Client: The target is a transcriptional regulator from Verrucomicrobiota, or possibly one domain of it: MALTRDYKETVVARIQRDPKFARLFYAGAIEMLLEGDTAGGLSRLRDLVHAEITFKELARQTGLGEKTLHRMLHRKGNPTARNLGLIVKRIGEDLGITPRVEVGAAR

The starting nanobody, numbered sequentially along its chain, is: EVQLVESGGGLVQAGESLRLSCAASGSLFNPHTWGWYRQPPGKQREGVAAITIDDTTTYAESVKGRFAISKANAKNTVYLQMNSLRPEDTAVYYCKVSKHGVEYWGQGTQVTVSS

Co-folded model of the target and the binder:
Amino acid sequence: MALTRDYKETVVARIQRDPKFARLFYAGAIEMLLEGDTAGGLSRLRDLVHAEITFKELARQTGLGEKTLHRMLHRKGNPTARNLGLIVKRIGEDLGITPRVEVGAAR
Amino acid sequence: EVQLVESGGGLVQAGESLRLSCAASGSLFNPHTWGWYRQPPGKQREGVAAITIDDTTTYAESVKGRFAISKANAKNTVYLQMNSLRPEDTAVYYCKVSKHGVEYWGQGTQVTVSS
Repeated sequence: MALTRDYKETVVARIQRDPKFARLFYAGAIEMLLEGDTAGGLSRLRDLVHAEITFKELARQTGLGEKTLHRMLHRKGNPTARNLGLIVKRIGEDLGITPRVEVGAAR
Repeated sequence: EVQLVESGGGLVQAGESLRLSCAASGSLFNPHTWGWYRQPPGKQREGVAAITIDDTTTYAESVKGRFAISKANAKNTVYLQMNSLRPEDTAVYYCKVSKHGVEYWGQGTQVTVSS
């Protein structure tokens, strides 16, 4: 017997309501990419675009096609370094933050 | 600092139309929700229409089919098209935007519908 649930909060809704979560989610996307988890990193960037900009508005701002942007951020996507950097930058601007990278010794 | 500037209110006769505009200025980018609210004389403020960042719209039952909300992202502006106006639509209309749980309100614009 399946239980019916009213709902659960989507990641998109949580990003929109909780700016601390949104910042950590953004930082996590970058970390995933640096660790080689491309699918995870792109998936988080996709959720951030949905929550903070939309693909329609990102297309308008960048001049890139909306379908092209969706393909870039699909889990099997392969955006150029230029386009990935632009997308990361636009999300950071919307959140009012700039990522900073620290390099430490391996454990 | 964010400021909301409403325009388009006024005095009209029943059955006529008005279009309200609300432009956001300052450092607010990509609001998560735009909304229109109204306060009829002697009553509490009530929601009229809302549009989310993904263009999902909602309406109060009393205005469905007569009012339409839309936005222009490039102009950072939300609109309320009010058709088939009735005397009970008389109110001060307020624009609201929200982002990350912070709400910003306009000063309101008077709409008066005479019979």

Consultant: All structures and binding changes discussed here come from computer prediction, not from laboratory measurement.

Client: Does p.Asp55Tyr disrupt the binder's association with the target?

Consultant: Yes, association is predicted to be disrupted. Asp55, in the binder's CDR2 loop, forms a salt bridge with target Lys56, whereas the tyrosine variant has no reliable docked position. Losing the charge or adding a bulky ring could be responsible. The starting design remains the incumbent.

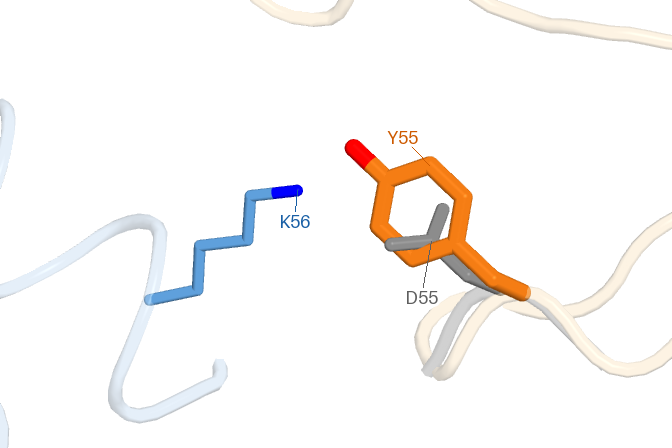
The p.Asp55Tyr site with target Lys56, showing the old side chain in gray, the new one in orange and the target's residues in blue. Only one of the repeated predictions is pictured each time, with dashes for its possible hydrogen bonds; the discussion ignores those that don't recur across predictions.

Client: Would the p.Gly101Val variant bind the target less well than the incumbent?

Consultant: No, it is expected to bind about as well. Gly101 in CDR3 only grazes target Gln16, and valine only grazes target Arg17. Elsewhere, binder Asn30 gains contact with target Ile53, binder Ala74 with target Arg60, and binder Lys99 with the backbone of target Glu52. These bring no net gain, so the mutation is dropped.

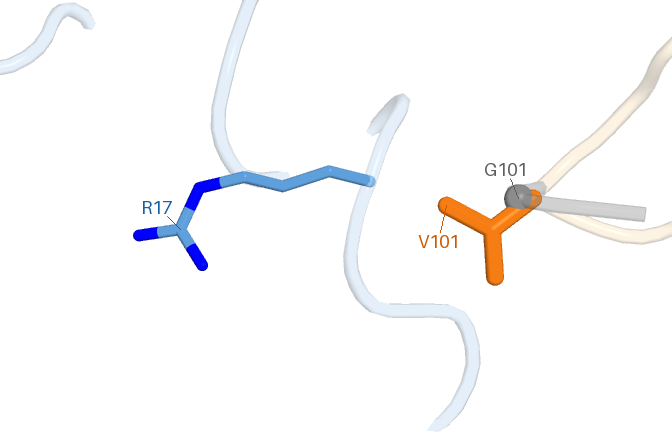
The p.Gly101Val site with target Arg17.

Client: Briefly: p.His32Gln and binding?

Consultant: It impairs predicted binding. His32 in CDR1 rests against target Gln16 and hydrogen-bonds to that residue's backbone and to target Glu52. With glutamine, the complex cannot be modelled confidently. Glutamine can also form hydrogen bonds, so the site may need histidine's particular arrangement of polar atoms on a flat ring. His32 stays.

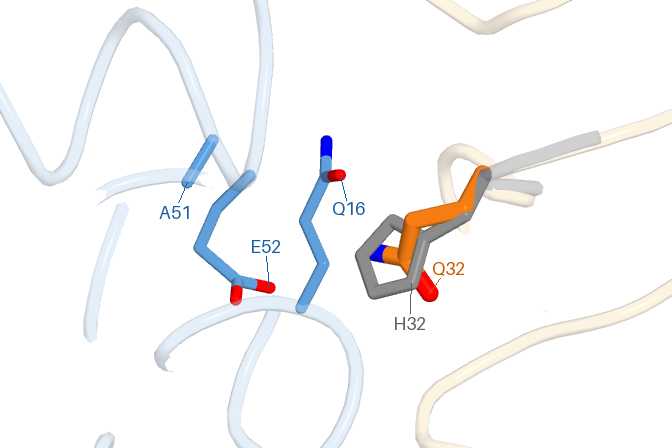
The p.His32Gln site with target Gln16, Ala51 and Glu52.

Client: Predict the outcome of p.Asn30Thr on complex formation with the target.

Consultant: Complex formation is predicted to be favoured, and this variant becomes the incumbent. Asn30 in CDR1 hydrogen-bonds to target Asp94, and Thr30 does so through its backbone. Binder Ala74 now meets target Arg60, while binder Lys99 and His100 gain hydrogen bonds to the backbones of target Glu52 and Ile15, respectively. Threonine's branched side chain may settle the loop into a better fit. The salt bridge from binder Asp55 to target Lys56 disappears, so that pairing seems dispensable.

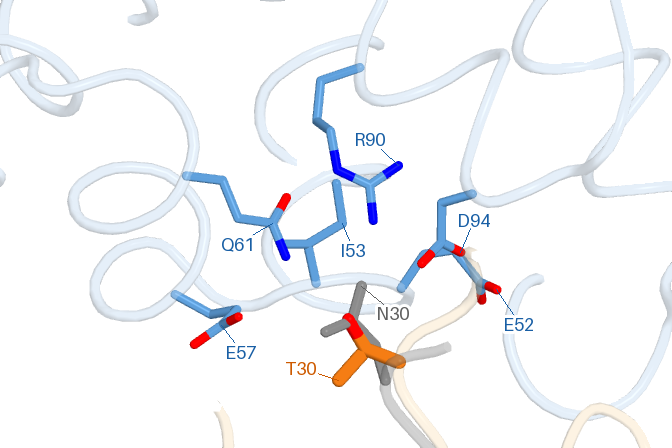
The p.Asn30Thr site with target Glu52, Ile53, Glu57, Gln61, Arg90 and Asp94.

Client: Is p.Thr33Ile/p.Ser98Gln/p.Val102Thr an upgrade over the incumbent for binding?

Consultant: Yes, it's a predicted upgrade, and all three mutations are carried forward. Position 33 in CDR1 and positions 98 and 102 in CDR3 make no lasting contact with the target before or after, and binder His100 loses its hydrogen bond to target Ile15. The contacts don't explain the gain. An effect on loop shape is possible, but no single mutation can be credited.

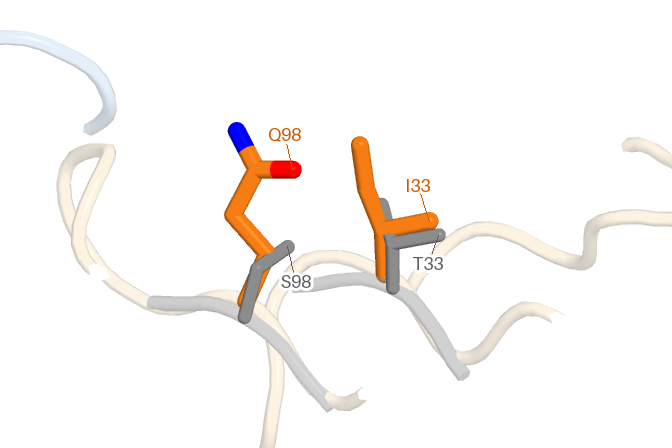
The p.Thr33Ile/p.Ser98Gln sites, with no target residue near enough to be drawn.

Client: Does p.Ile53Ser disrupt the binder's association with the target?

Consultant: Yes, the predicted disruption is severe. The binder's Ile53, in CDR2, nestles against the target's Glu52, Ile53 and Thr54, where a helix gives way to a loop. Serine leaves no dependable binding pose, probably because a small, polar side chain cannot replace that hydrophobic packing. The isoleucine is kept.

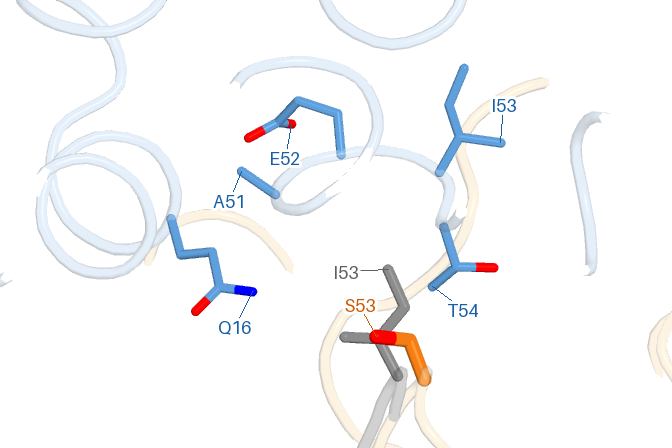
The p.Ile53Ser site with target Gln16, Ala51, Glu52, Ile53 and Thr54.

Client: Would the p.Leu28Arg variant bind the target less well than the incumbent?

Consultant: No, about as well, according to the prediction. Leu28 in CDR1 hydrogen-bonds through its backbone to target Arg90, while arginine instead forms a salt bridge with target Glu93. The charges suit each other, but the exchange seems roughly even, perhaps because water competes for both partners. The incumbent stands.

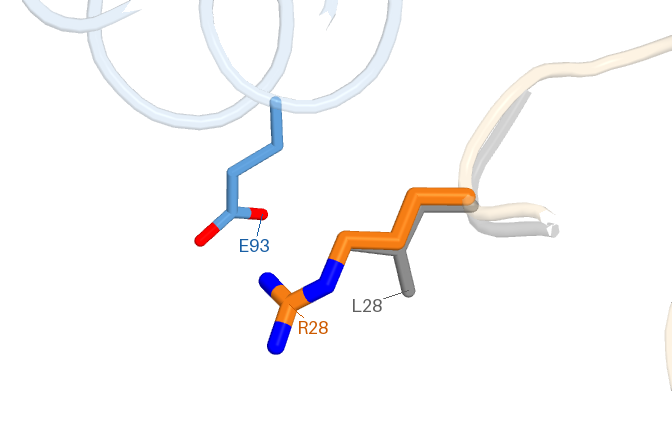
The p.Leu28Arg site with target Glu93.

Client: Briefly: p.Thr30Gly/p.Asp54Glu/p.His100Tyr and binding?

Consultant: It greatly impairs predicted binding. In the incumbent, Thr30 bonds to target Asp94, Asp54 in CDR2 brushes target Thr54, and His100 in CDR3 lies against target Gln16, Pro19 and Glu52, hydrogen-bonding to the last. The variant has no convincing placement and is discarded. Glycine could loosen CDR1 and tyrosine could crowd its site, but this variant cannot separate the causes.

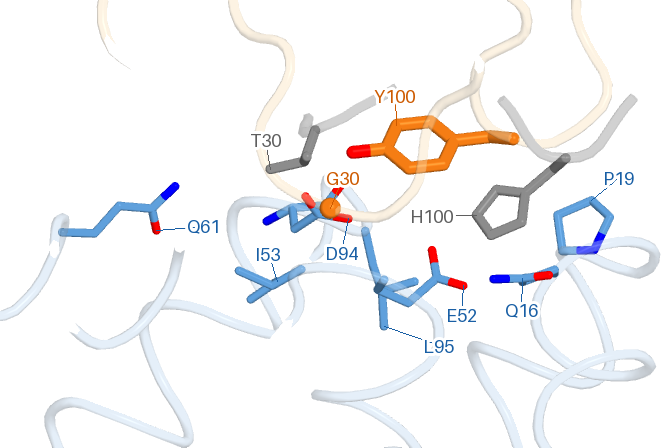
The p.Thr30Gly/p.His100Tyr sites, with the variant laid onto the incumbent's pose, beside target Gln16, Pro19, Glu52, Ile53, Gln61, Asp94 and Leu95.

Client: Predict the outcome of p.Phe29Tyr on complex formation with the target.

Consultant: Complex formation is predicted to be strongly disfavoured. Phe29 in CDR1 sits against target Asp94. Tyrosine reaches target Glu93 as well, but neighbouring binder Thr30 loses its backbone hydrogen bond to Asp94. Accommodating the extra hydroxyl may shift the loop against this helix. Phe29 stays.

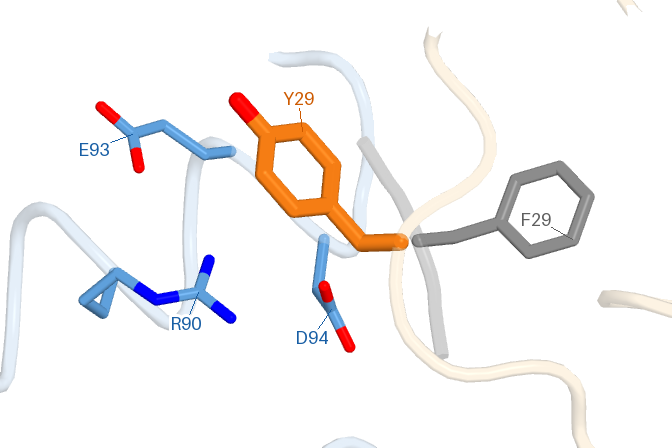
The p.Phe29Tyr site with target Arg90, Glu93 and Asp94.

Client: Is p.Leu28Asp/p.Lys99Arg/p.Gly101Leu an upgrade over the incumbent for binding?

Consultant: No, it's a large predicted downgrade and is not kept. In the incumbent, Lys99 in CDR3 forms salt bridges with target Glu52 and Asp94 and bonds to the Glu52 backbone. Binder Leu28 bonds to target Arg90, and Gly101 skims target Gln16. The variant yields no trustworthy pose. Arginine keeps the charge but may not fit between the acids, and aspartate may be repelled by target Glu93, though none of the mutations can be blamed individually.

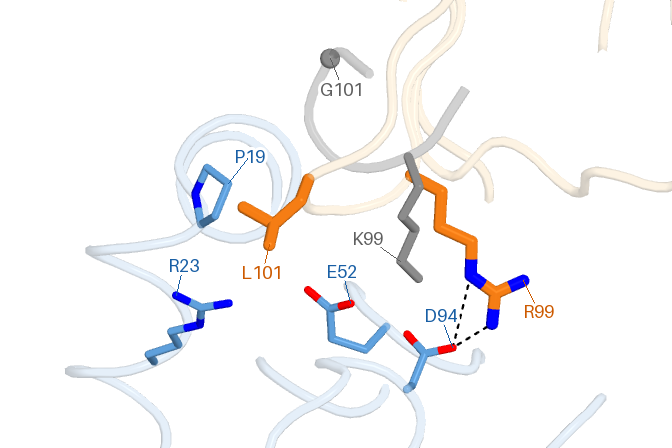
The p.Lys99Arg/p.Gly101Leu sites with target Pro19, Arg23, Glu52 and Asp94.

Client: Does p.His32Phe disrupt the binder's association with the target?

Consultant: Yes, association is expected to suffer greatly. The incumbent's His32 touches target Gln16 and hydrogen-bonds to target Glu52 and the Ala51 backbone. Phenylalanine lies against Gln16 and Glu52 but cannot make those bonds. Binder Ala74 also leaves target Arg60, and gains at binder Thr30, Asp55 and His100 fail to compensate. Taken with the glutamine result, this suggests the site needs both ring shape and polarity, so His32 stays.

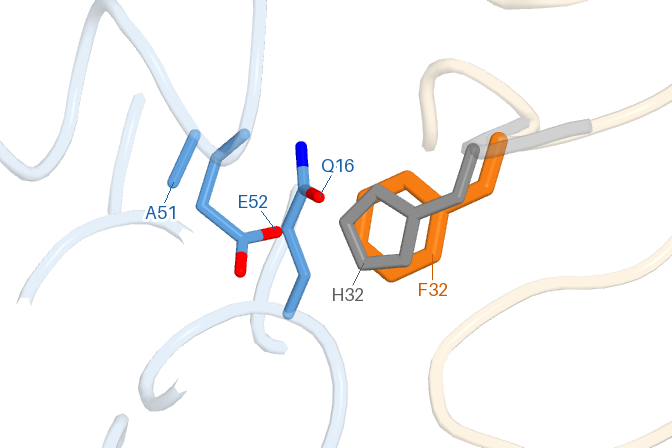
The p.His32Phe site with target Gln16, Ala51 and Glu52.

Client: Would the p.Lys99Asn variant bind the target less well than the incumbent?

Consultant: Yes, far less well in the prediction. Lysine spans target Glu52 and Asp94, whereas short, neutral asparagine hardly reaches Asp94. Binder His100 regains its bond to target Ile15 but loses packing against Glu52, and binder Ala74 loses target Arg60. The acidic pair apparently needs a positive charge on a long side chain. Lys99 is retained.

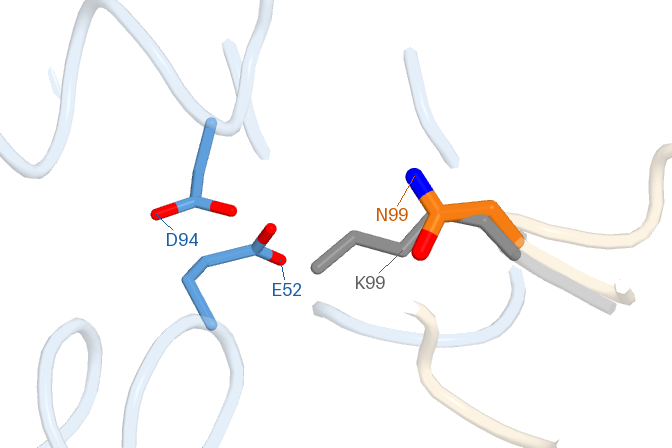
The p.Lys99Asn site with target Glu52 and Asp94.

Client: Briefly: p.Gly101Thr and binding?

Consultant: It improves predicted binding, making this variant the incumbent. Glycine's faint contact with target Gln16 gives way to equally faint contacts with target Arg17 and Pro19, which hardly explain the gain. Similarly shaped valine made no difference, so threonine's hydroxyl may suit this edge of the interface, although valine was tried in an earlier design.

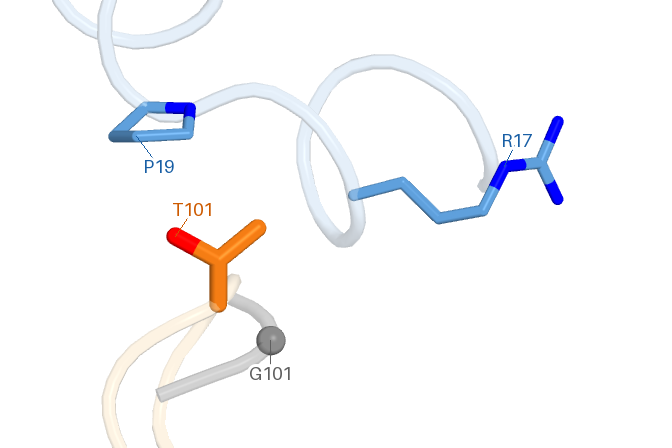
The p.Gly101Thr site with target Arg17 and Pro19.

Client: Predict the outcome of p.Phe29Leu on complex formation with the target.

Consultant: Complex formation is predicted to be heavily disfavoured. Phenylalanine presses against target Asp94, while leucine scarcely meets it. Binder Thr30 gains contact with target Ile53 and a hydrogen bond to Asp94, without rescuing the variant. Since tyrosine also fares badly, the position seems to need a plain aromatic ring rather than just any hydrophobic group. The incumbent is unchanged.

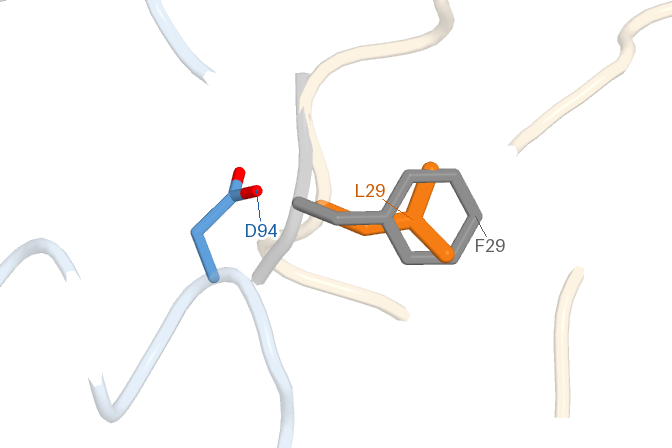
The p.Phe29Leu site with target Asp94.

Client: Is p.Leu28Phe/p.Phe29Leu/p.Thr101Ser an upgrade over the incumbent for binding?

Consultant: No, it's a predicted downgrade, and the incumbent stands. In this incumbent, Leu28 rests on target Glu93, whereas Phe28 only brushes target Arg90 and Asp94. Leu29 again loses most of its contact with Asp94, with the same gains at binder Thr30. Ser101, like threonine, skims target Arg17 and Pro19. Because p.Phe29Leu is harmful alone, it probably contributes, and a ring at position 28 does not appear to replace the one removed.

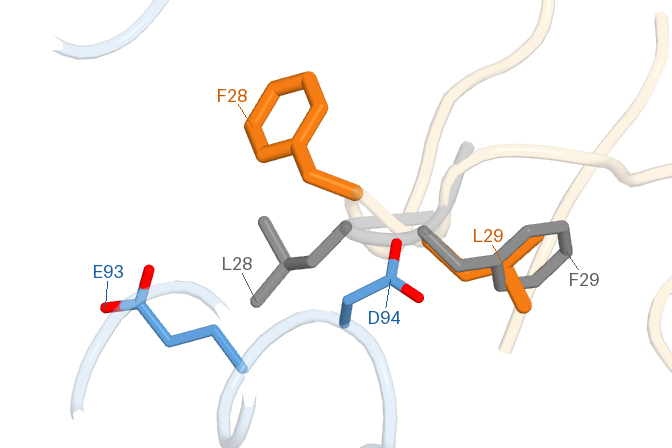
The p.Leu28Phe/p.Phe29Leu sites with target Glu93 and Asp94.

Client: Does p.His100Tyr disrupt the binder's association with the target?

Consultant: Yes, association is predicted to be badly disrupted. His100 fits against target Gln16, Pro19 and Glu52, hydrogen-bonding to Glu52 and the Ile15 backbone. Tyrosine keeps the Glu52 bond and spreads along target Gln16, Arg17, Asp18 and Pro19, but loses the Ile15 bond and the packing on Glu52. Binder His32 also loses its bond to target Ala51. The larger ring probably disturbs the network that the histidines share, so His100 stays.

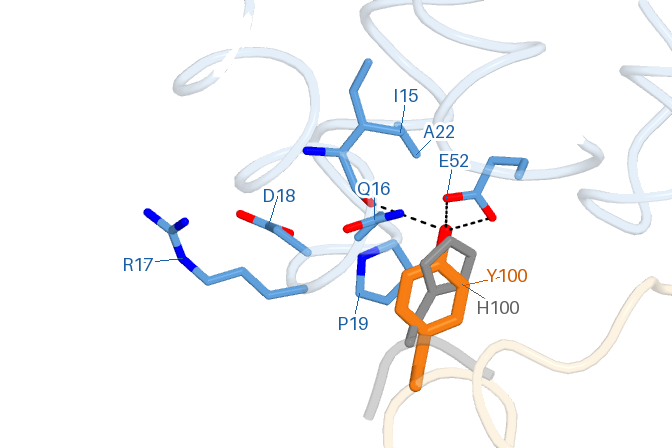
The p.His100Tyr site with target Ile15, Gln16, Arg17, Asp18, Pro19, Ala22 and Glu52.

Client: Would the p.Leu28Ile/p.Phe29Gln/p.Thr101Asn variant bind the target less well than the incumbent?

Consultant: Yes, it is expected to bind less well, and it is dropped. Ile28 keeps leucine's contact with target Glu93 and adds a backbone hydrogen bond to target Arg90. Gln29 still lies against target Asp94 and bonds to its backbone, while binder Thr30 also gains a bond to Asp94. Asn101 stays marginal beside target Arg17 and Pro19. These contacts don't account for the decline. Losing the Phe29 ring would fit the earlier results, but that mutation isn't isolated here.

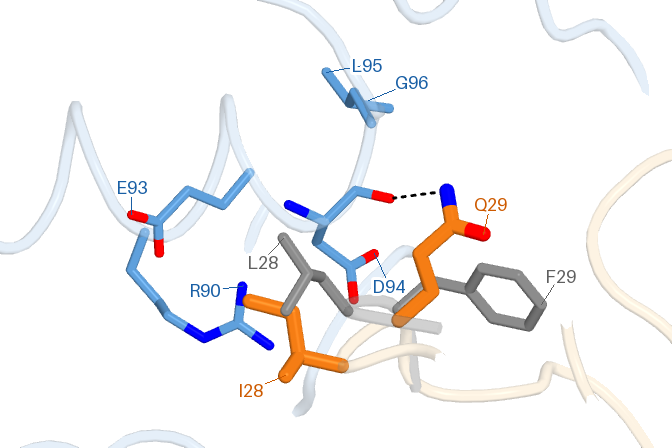
The p.Leu28Ile/p.Phe29Gln sites with target Arg90, Glu93, Asp94, Leu95 and Gly96.

Client: Which design is best overall?

Consultant: The one carrying p.Asn30Thr/p.Thr33Ile/p.Ser98Gln/p.Gly101Thr/p.Val102Thr. It is predicted to bind far better than the start, with a confidently modelled interface. Its sequence is: EVQLVESGGGLVQAGESLRLSCAASGSLFTPHIWGWYRQPPGKQREGVAAITIDDTTTYAESVKGRFAISKANAKNTVYLQMNSLRPEDTAVYYCKVQKHTTEYWGQGTQVTVSS

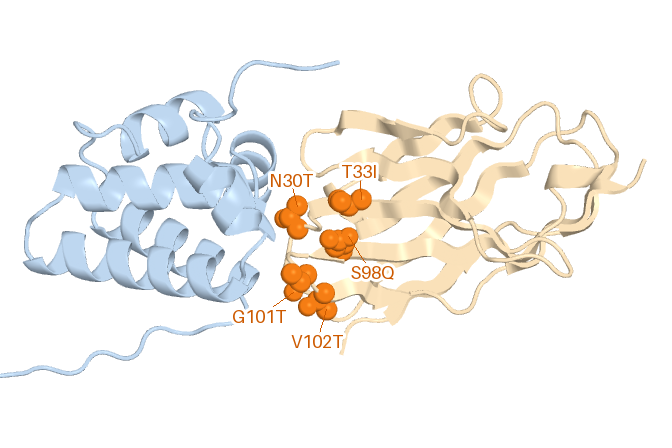
The whole final complex, with the target in pale blue, the binder in pale orange and side chains that differ from the start as orange spheres.

Client: What does this target want from a binder?

Consultant: The predictions favour a close fit around target Glu52 and Asp94. On the binder, that means a long, positive Lys99 bridging both acids, and compact, polar histidine rings at 32 and 100 bonding to Glu52 and nearby target backbone. It also means hydrophobic Ile53 against target residues 52 to 54, an unmodified Phe29 ring against Asp94, and threonine at 30. Framework Asn73 and Ala74 extend the interface to target Glu57 and Arg60, though neither was varied.

There is more freedom at the edges, where binder position 28 accepts leucine or arginine and threonine is favoured at 101. The trio of Ile33, Gln98 and Thr102 helps as a group without steady target contact. The predictions argue against putting tyrosine at 55, removing the charge at 99, shrinking the side chain at 53, or replacing Phe29 or either histidine, even when the replacement appears to add contacts.